The binder covered a patch of strands and loops on cysteine proteinase inhibitor 1 from rice (Oryza sativa subsp. japonica). This surface offered a loop tryptophan, several smaller nonpolar side chains, backbone available for hydrogen bonding, and a scattering of charged residues. All structures and binding outcomes described here came from computation, not measurement.

Target sequence: EAHRAGGEGEEKMSSDGGPVLGGVEPVGNENDLHLVDLARFAVTEHNKKANSLLEFEKLVSVKQQVVAGTLYYFTIEVKEGDAKKLYEAKVWEKPWMDFKELQEFKPVDASANA

Starting minibinder, 88 residues: SLANLARFRFVPRRKSDGKVYPVDTAPTLEEAESLSDRQVRKIIRHGMRLTRNLGLPPEYYDIELRPGPAFSPARARRYKELFREETQ

In silico complex, binder last:
């Protein structure tokens, strides 16, 4: 649960494609249709690349980072056969260029603290 | 020069107390050289989505656009006109 009234944290800078205009921030609207569409895009692109048949089920959470464009960190629930699974996806978009790109798609590591 | 020179700064001002919480998005300088009105409207919609995603919605915030210093005064005025049109 995020109770910040706005971006009071210090901005972070990145050298990998332009300045980072802010840190990674949680997003409070997982039902936003644009974000859901980007999450579906991530699953579809992964399926093409990995010859996979994951079915998008639900956008569980989103974090965003403002760069040249926006970098989204999605947690996505998918269905593979009868099993529900969680994946993390990283998607970069620049809507003014009609550009989006899946940069990472990986299963959620239940032992991430190890 | 930094890509933030071509930033589109969104300045939400909270209606209840006047506090401001700037939110930036920026094309690269190369992209910024030839932005069409259609592209600028997309940047504006994107920036408004970013502000909403950060809990700064227009229902509670008066939001102003401040284009960055890489844009000429004429372009900055045009972008503010487009902002008004998109948010009316």
């Amino acid at each position: 649960e995020a109770h910040r009234a706005g971006g009071e944290g210090e901005e972070k800078m990145s050298s990998d494609g332009g300045p980072v205009l802010g840190g990674v921030e949680p997003v409070g609207n997982e039902n936003d249709l644009h974000l859901v569409d980007l999450a579906r895009f991530a699953v579809t692109e992964h399926n093409k690349k990995a010859n996979s048949l994951l079915e998008f089920e639900k956008l569980v959470s989103v974090k965003q980072q403002v760069v040249a464009g926006t970098l989204y960190y999605f947690t996505i629930e998918v269905k593979e056969g009868d099993a529900k699974k969680l994946y993390e996806a990283k998607v970069w978009e620049k809507p003014w260029m009609d550009f989006k790109e899946l940069q990472e798609f990986k299963p959620v590591d239940a032992s991430a603290n190890a | 020069s930094l890509a933030n020179l071509a930033r589109f700064r969104f300045v939400p001002r909270r209606k209840s107390d006047g506090k401001v919480y700037p939110v930036d998005t920026a094309p690269t300088l190369e992209e910024a050289e030839s932005l069409s009105d259609r592209q600028v409207r997309k940047i504006i919609r994107h920036g408004m989505r970013l502000t909403r995603n950060l809990g700064l919605p227009p229902e509670y915030y008066d939001i102003e656009l401040r284009p960055g210093p890489a844009f000429s005064p004429a372009r900055a005025r045009r972008y503010k006109e487009l902002f008004r049109e998109e948010t009316q």

In the starting model, binder residues P27, E31, K42, I43 and H46 gathered around target W96, while binder A26 made a backbone hydrogen bond with target G69. Binder E31, K42 and R49 formed salt bridges with target K94, D98 and D32, respectively. Each variant below was made from the best design so far, called the parent. Target residues are labelled as such, and all others belong to the binder.

## Variant 1: T25V and L50F

The T25V/L50F variant underperformed the parent in predicted binding. T25, on strand 2, had grazed target V66, G69 and W96, while L50, on helix 2, had rested against target T70. The variant could not be placed reliably on the target, so its contacts offered no explanation, and neither mutation could be blamed alone. The starting design remained the parent.

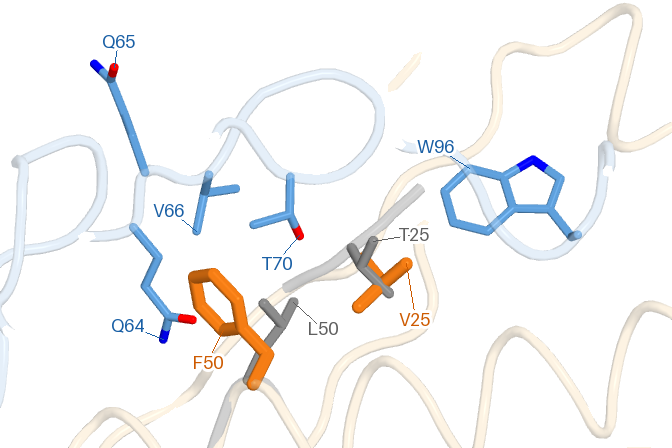
L50F and T25V near target V66, T70 and W96, with the old binder laid onto the new pose, old side chains gray, new ones orange and target residues blue. In every panel, a dashed line is a polar contact in that particular model; the discussion ignores those that don't recur across predictions.

## Variant 2: T51I and L54K

Predicted affinity after T51I and L54K, both on helix 2, stood above the parent's. L54 had lain against target E25, pairing a nonpolar side chain with an acid, and K54 made a salt bridge there instead. That charge match probably helped, since position 51 made no lasting contact in either form. However, the mutations were not separated, and the binder also moved, losing the bridge from R49 to target D32. Both mutations were carried forward.

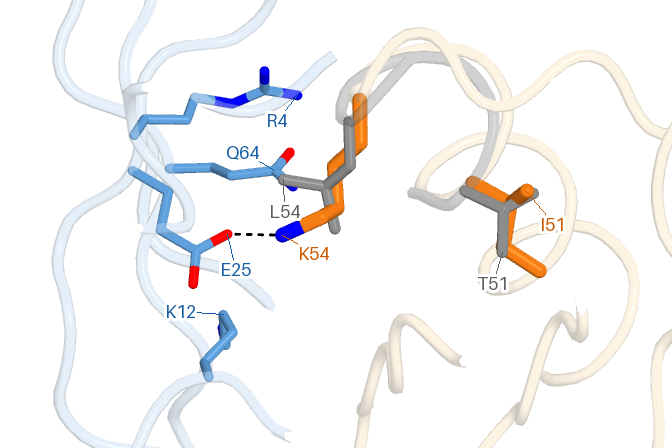
L54K and T51I with target R4, K12, E25 and Q64.

## Variant 3: Y21R, I43W and Y61N

Y21R, I43W and Y61N left the design a stronger predicted binder. On helix 2, W43 met target W96 as isoleucine had, but offered a broad aromatic surface. The binder settled differently, bringing L35 against target W96, while E31 lost its packing against target K94. Positions 21 and 61, on strands 2 and 3, had no consistent target partner before or after. No single mutation could be credited, and all three entered the parent.

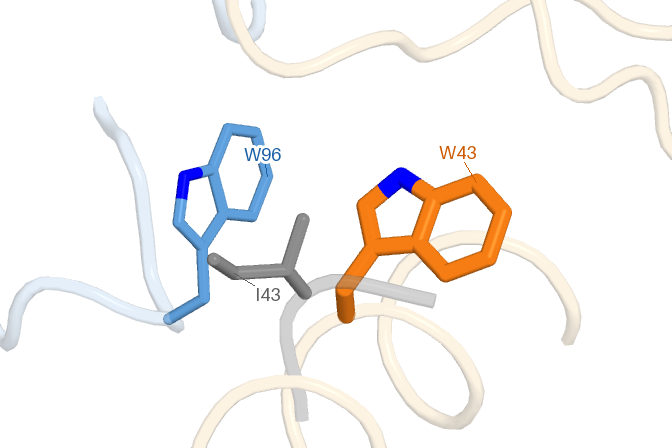
I43W beside target W96.

## Variant 4: N4R and N61Y

Judged against the parent, the N4R/N61Y variant's modelled hold on the target was looser. Neither loop position 4 nor strand position 61 engaged the target in either form. Elsewhere, L2 and L5 found contacts in the target's N-terminal stretch, and a salt bridge the parent made from R52 to target D32 disappeared. Any effect of the mutations appeared indirect, and both were dropped.

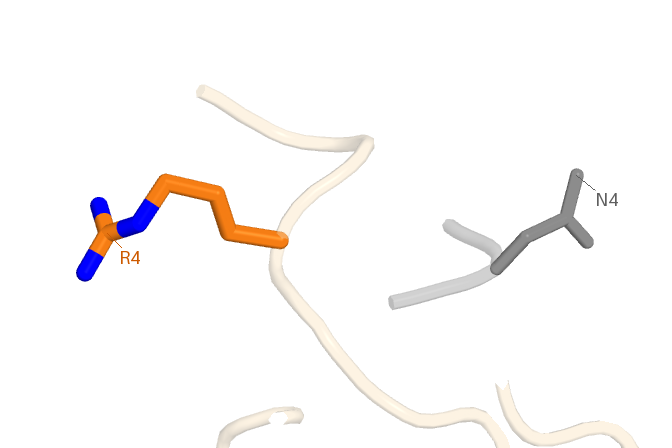
N4R, with the old binder laid onto the new pose and no target residue near enough to draw.

## Variant 5: T25N and R38H

In the predictions, the T25N/R38H variant seemed to bind about as strongly as the parent. N25 brushed target V66, T70 and W96 much as threonine had, and also grazed target G69. On helix 2, H38 gave up arginine's faint contact with target D98. As the binder moved, new hydrogen bonds from R7 and R9 to the target backbone may have offset the loss of the P27 and E31 contacts with target W96. The parent was retained.

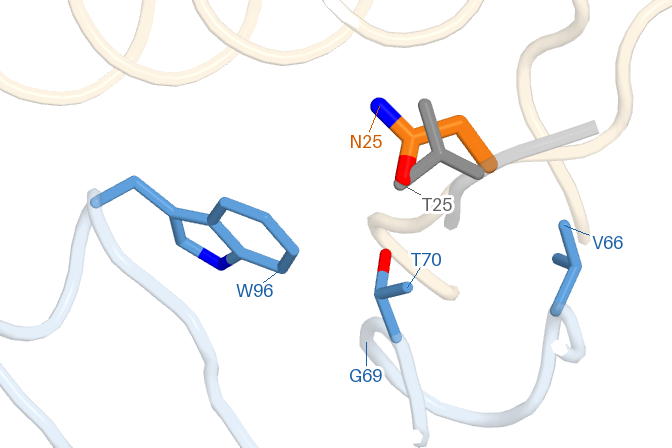
T25N near target V66, G69, T70 and W96, with the old binder laid onto the new pose.

## Variant 6: W43I and A74E

The W43I/A74E variant's computed binding fell short of the parent's. I43 still reached target W96, but the binder shifted, and L35 and H46 lost their contacts with that ring. Position 74, on helix 3, stayed out of the interface. The thinner cover around target W96 may have outweighed gains such as a restored bridge from R49 to target D32. Neither mutation was kept.

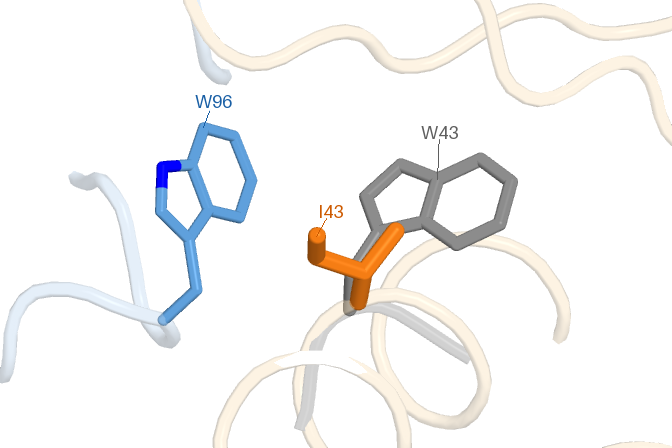
W43I beside target W96.

## Variant 7: A26I, W43F and H46Y

Expected affinity after A26I, W43F and H46Y stood below the parent's. On strand 2, I26 lost alanine's backbone hydrogen bond with target G69, perhaps because a branched side chain hindered the close approach of the chains. F43 kept contact with target W96, and Y46 hydrogen-bonded to target G69 and T70. The repositioned binder, however, lost P27's contact with target W96 and E31's bonds to target K94 and W96. The new bonds apparently did not repay these losses, and the parent stayed.

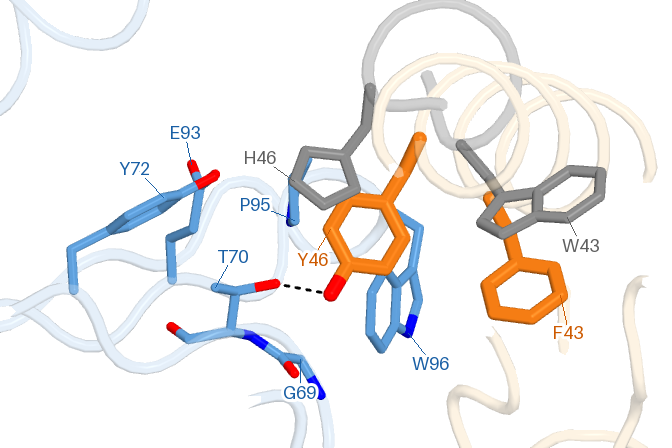
H46Y and W43F among target G69, T70, Y72, E93, P95 and W96.

## Variant 8: L2Y, A3R and Q39F

L2Y, A3R and Q39F left the design a far weaker predicted binder. In the N-terminal loop, L2 had only skimmed target L21, and A3 had no regular partner. Q39, on helix 2, had both leaned on target W96 and hydrogen-bonded to its backbone. A phenylalanine side chain cannot make that bond, but without a trustworthy model of the complex this remained only a possible cause. All three were discarded.

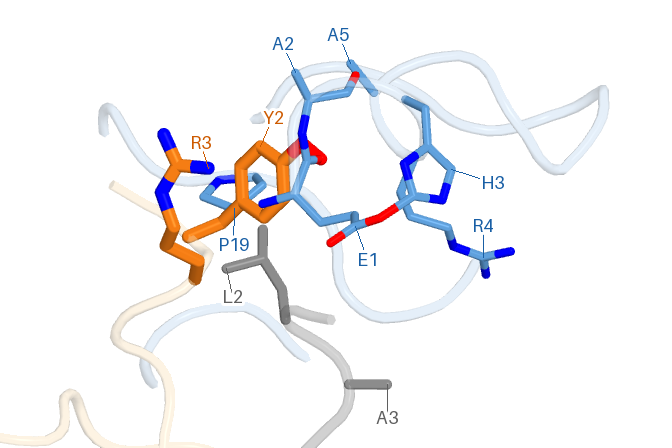
L2Y and A3R near target E1 to A5 and P19, with the old binder laid onto the new pose.

## Variant 9: W43I and K54R

Compared with the parent, the W43I/K54R variant's predicted grip was slightly looser. R54 preserved the positive charge and the salt bridge to target E25, and I43 still touched target W96. As in variant 6, though, L35 and H46 came away from that tryptophan, and here R52 also lost its bridge to target D32. These neighbouring losses may explain the small decline. The parent was unchanged.

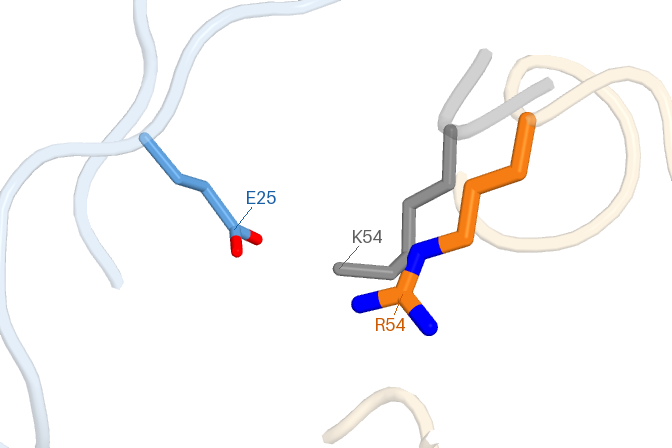
K54R beside target E25.

## Variant 10: P27L and Q39L

The P27L/Q39L variant appeared, by computation, to bind less strongly than the parent. On strand 2, L27 maintained proline's contact with target W96. L39, lacking glutamine's amide, lost the hydrogen bond to that residue's backbone and scarcely reached it. The binder also moved, breaking the salt bridges from K42 to target D98 and from R52 to target D32. Lost polar contacts were a plausible cause, and the pair was set aside.

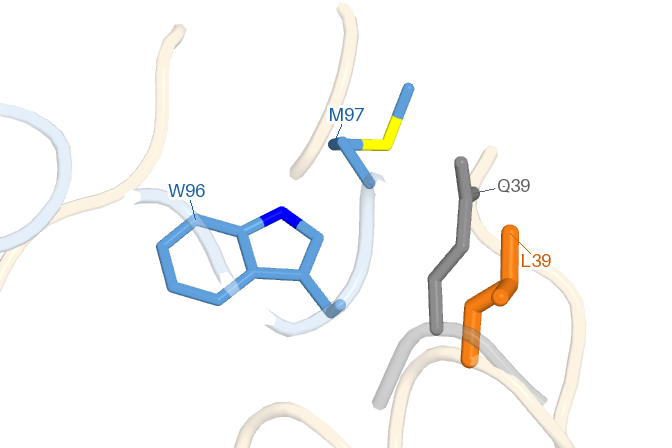
Q39L with target W96 and M97.

## Variant 11: L2E, K42R and W43I

The L2E/K42R/W43I variant trailed the parent in modelled binding. E2 gave up a marginal contact with target L21. On helix 2, R42 did both of lysine's jobs, lying against target W96 and pairing with target D98. I43 also touched target W96, but L35, Q39 and H46 no longer nestled against it, again suggesting that the whole group around the ring mattered. None of the mutations was retained.

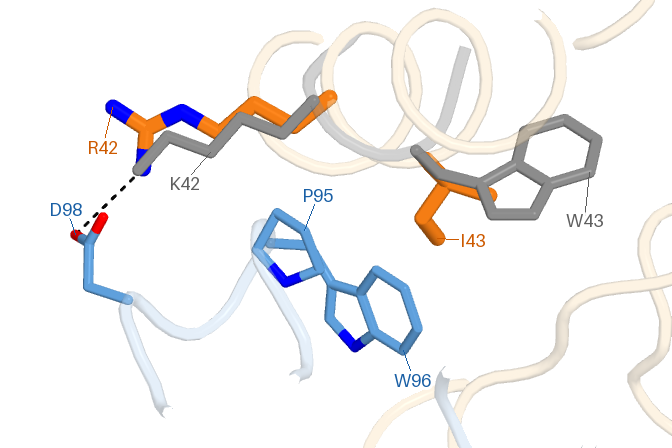
K42R and W43I with target P95, W96 and D98.

## Variant 12: E31T and W43Y

Computed affinity after E31T and W43Y stood far below the parent's. E31, on helix 1, had supplied a salt bridge to target K94 and a hydrogen bond to target W96, which W43 also contacted. Threonine is shorter and uncharged, so it could not replace the bridge. No dependable binding arrangement emerged, leaving each mutation's share unknown, and the parent stayed.

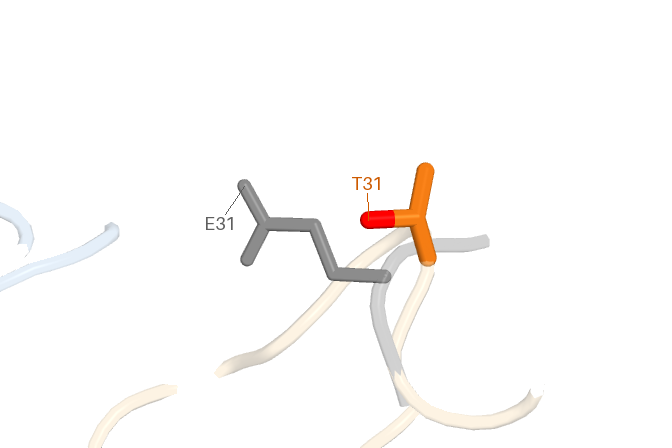
E31T, with the old binder laid onto the new pose and no target residue near enough to draw.

## Variant 13: N4R and K54R

N4R and K54R made the design a weaker binder in the predictions. Position 4 remained without a stable partner, and R54 kept the bridge to target E25, so the mutated sites explained little. Elsewhere, Q39 lost its packing against target W96 and R52 its bridge to target D32, although L5, T25 and L50 gained contacts. Both mutations were dropped.

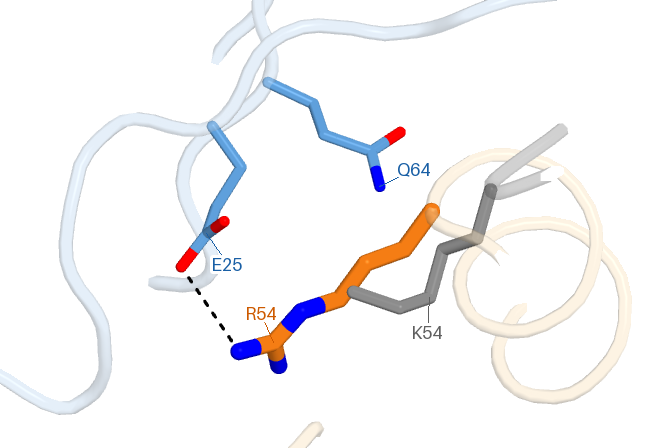
K54R with target E25 and Q64.

## Variant 14: D24F and P27W

Judged against the parent, the D24F/P27W variant's expected hold was far looser. F24 lay against target V66 as aspartate had, but W27 lost proline's contact with target W96. In the altered pose, E31 lost its bonds to target K94 and W96, and Q39 its packing against the latter. Two large aromatics on strand 2 may have been more than this surface could accommodate. The parent was kept.

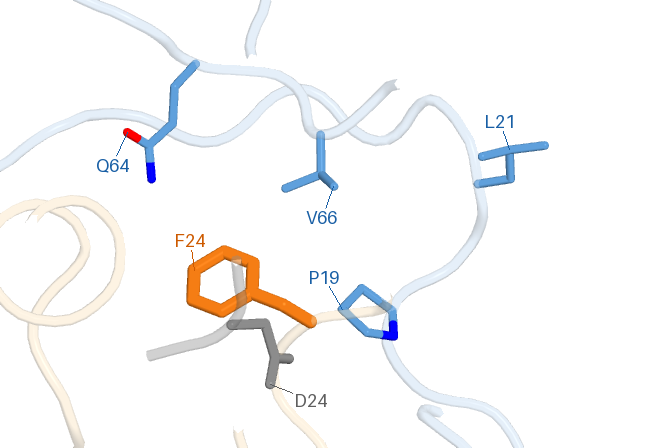
D24F with target P19, L21, Q64 and V66.

## Variant 15: A26I and R49K

The predictions suggested that the A26I/R49K variant bound far less strongly than the parent. A26 had made the backbone bond with target G69, while R49, on helix 2, had contacted target D32 and hydrogen-bonded to target H34. The variant's placement was too uncertain to show new contacts. A second setback involving A26I hinted that position 26 needed to stay small, though neither variant isolated it. Both mutations were discarded.

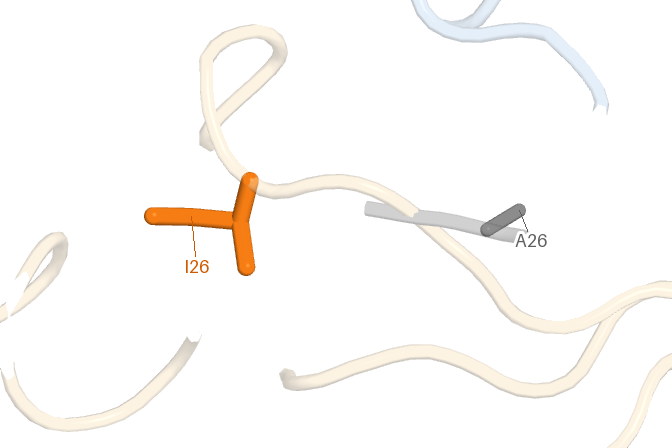
A26I, with the old binder laid onto the new pose and no target residue near enough to draw.

## Variant 16: P27V, W43I and Y60D

The P27V/W43I/Y60D variant far outperformed the parent in predicted binding. V27 and I43 both sat against target W96, as their predecessors had, and loop position 60 stayed out of the interface. L5 gained contact with target L21, L50 met target Y72, and K54 hydrogen-bonded to the backbone of target P26. Meanwhile, the E31 and L35 contacts with target W96 and the R52 bridge to target D32 were lost.

These exchanges did not readily explain so large a gain. Unlike in the earlier W43I variants, however, H46 stayed against target W96, so isoleucine's value may have depended on its companions. All three mutations were carried forward.

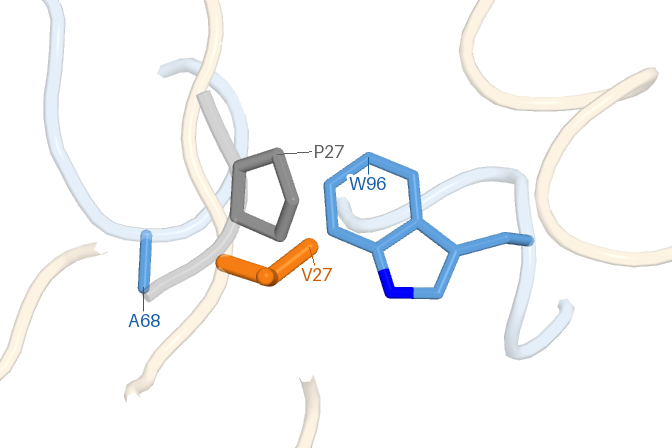
P27V with target A68 and W96.

## Variant 17: A3S and K19R

Predicted affinity after A3S and K19R stood about level with the new parent's. Both were conservative changes, in the N-terminal loop and on strand 2, at sites with no persistent target contact. R7, R21 and D24 picked up contacts with the target's N-terminal stretch while L5 lost one, apparently to little net effect. The parent was retained.

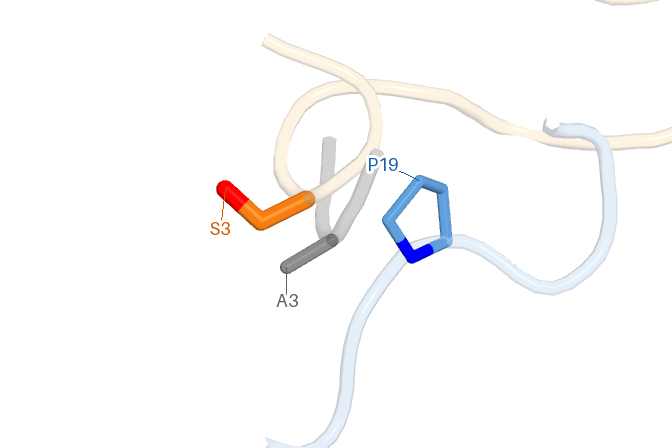
A3S near target P19.

## Variant 18: P12A and T25V

P12A and T25V left the design a slightly stronger predicted binder. Position 12, on strand 1, did not engage the target in either form. Replacing threonine's hydroxyl with a methyl turned a glancing contact at position 25 into nonpolar packing against target W96. This plausibly outweighed losing L50's contact with target Y72 and K54's bond to target P26. T25V had fared differently in variant 1, with another partner mutation and another parent. Both mutations were kept.

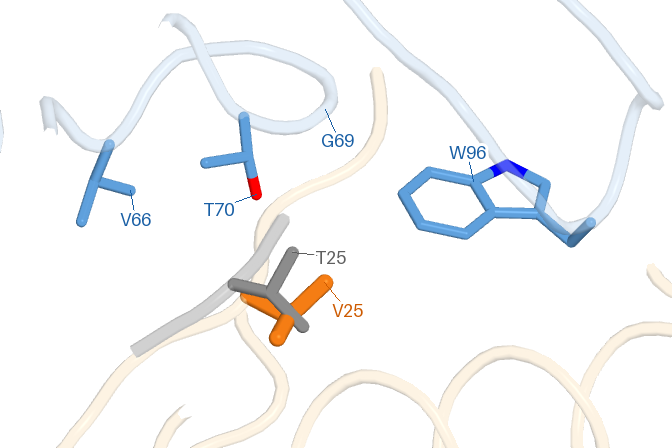
T25V with target V66, G69, T70 and W96.

## What the predictions favored

Variant 18 was the best design overall, with far better predicted binding than the start and a confidently modelled interface. It carried P12A, Y21R, T25V, P27V, T51I, L54K, Y60D and Y61N, with position 43 back at isoleucine.

Final sequence: SLANLARFRFVARRKSDGKVRPVDVAVTLEEAESLSDRQVRKIIRHGMRLIRNKGLPPEDNDIELRPGPAFSPARARRYKELFREETQ

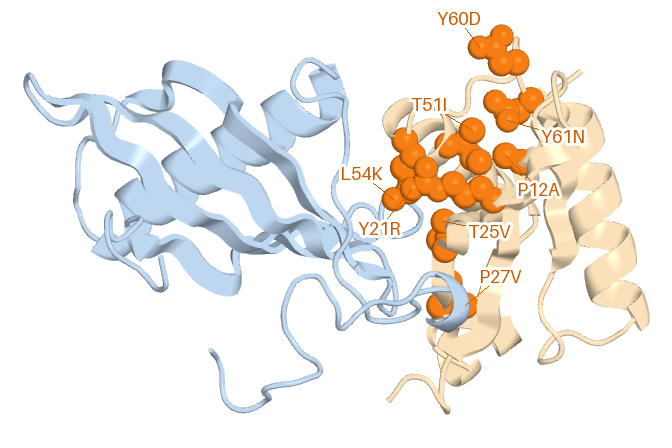
The whole final complex, with the target pale blue, the binder pale orange and side chains that differ from the start as orange spheres.

Above all, the predictions favored surrounding target W96. Compact nonpolar side chains at binder positions 25, 27 and 43 did this together with the long chain of K42 and the ring of H46, which also hydrogen-bonded to target T70. Tryptophan served at position 43 in an earlier parent, so the preferred size there seemed to depend on context. Nearby, a small A26 paired its backbone with target G69, while L2, L5 and D24 covered target L21, A68 and V66, respectively.

Around this center, the favored designs matched charges, with an acid at position 31 for target K94 and a lysine at 54 for target E25. R49 lay against target H34, and the polar N53 hydrogen-bonded with target G28 and N29.

The predictions disfavored variants with a bulky residue at 26, large aromatics at both 24 and 27, a short neutral residue at 31, or a nonpolar replacement for Q39. Because every variant combined mutations, these cautions were inferences. The changes most consistently disfavored were those that pulled H46 or Q39 away from target W96, even when new contacts appeared elsewhere.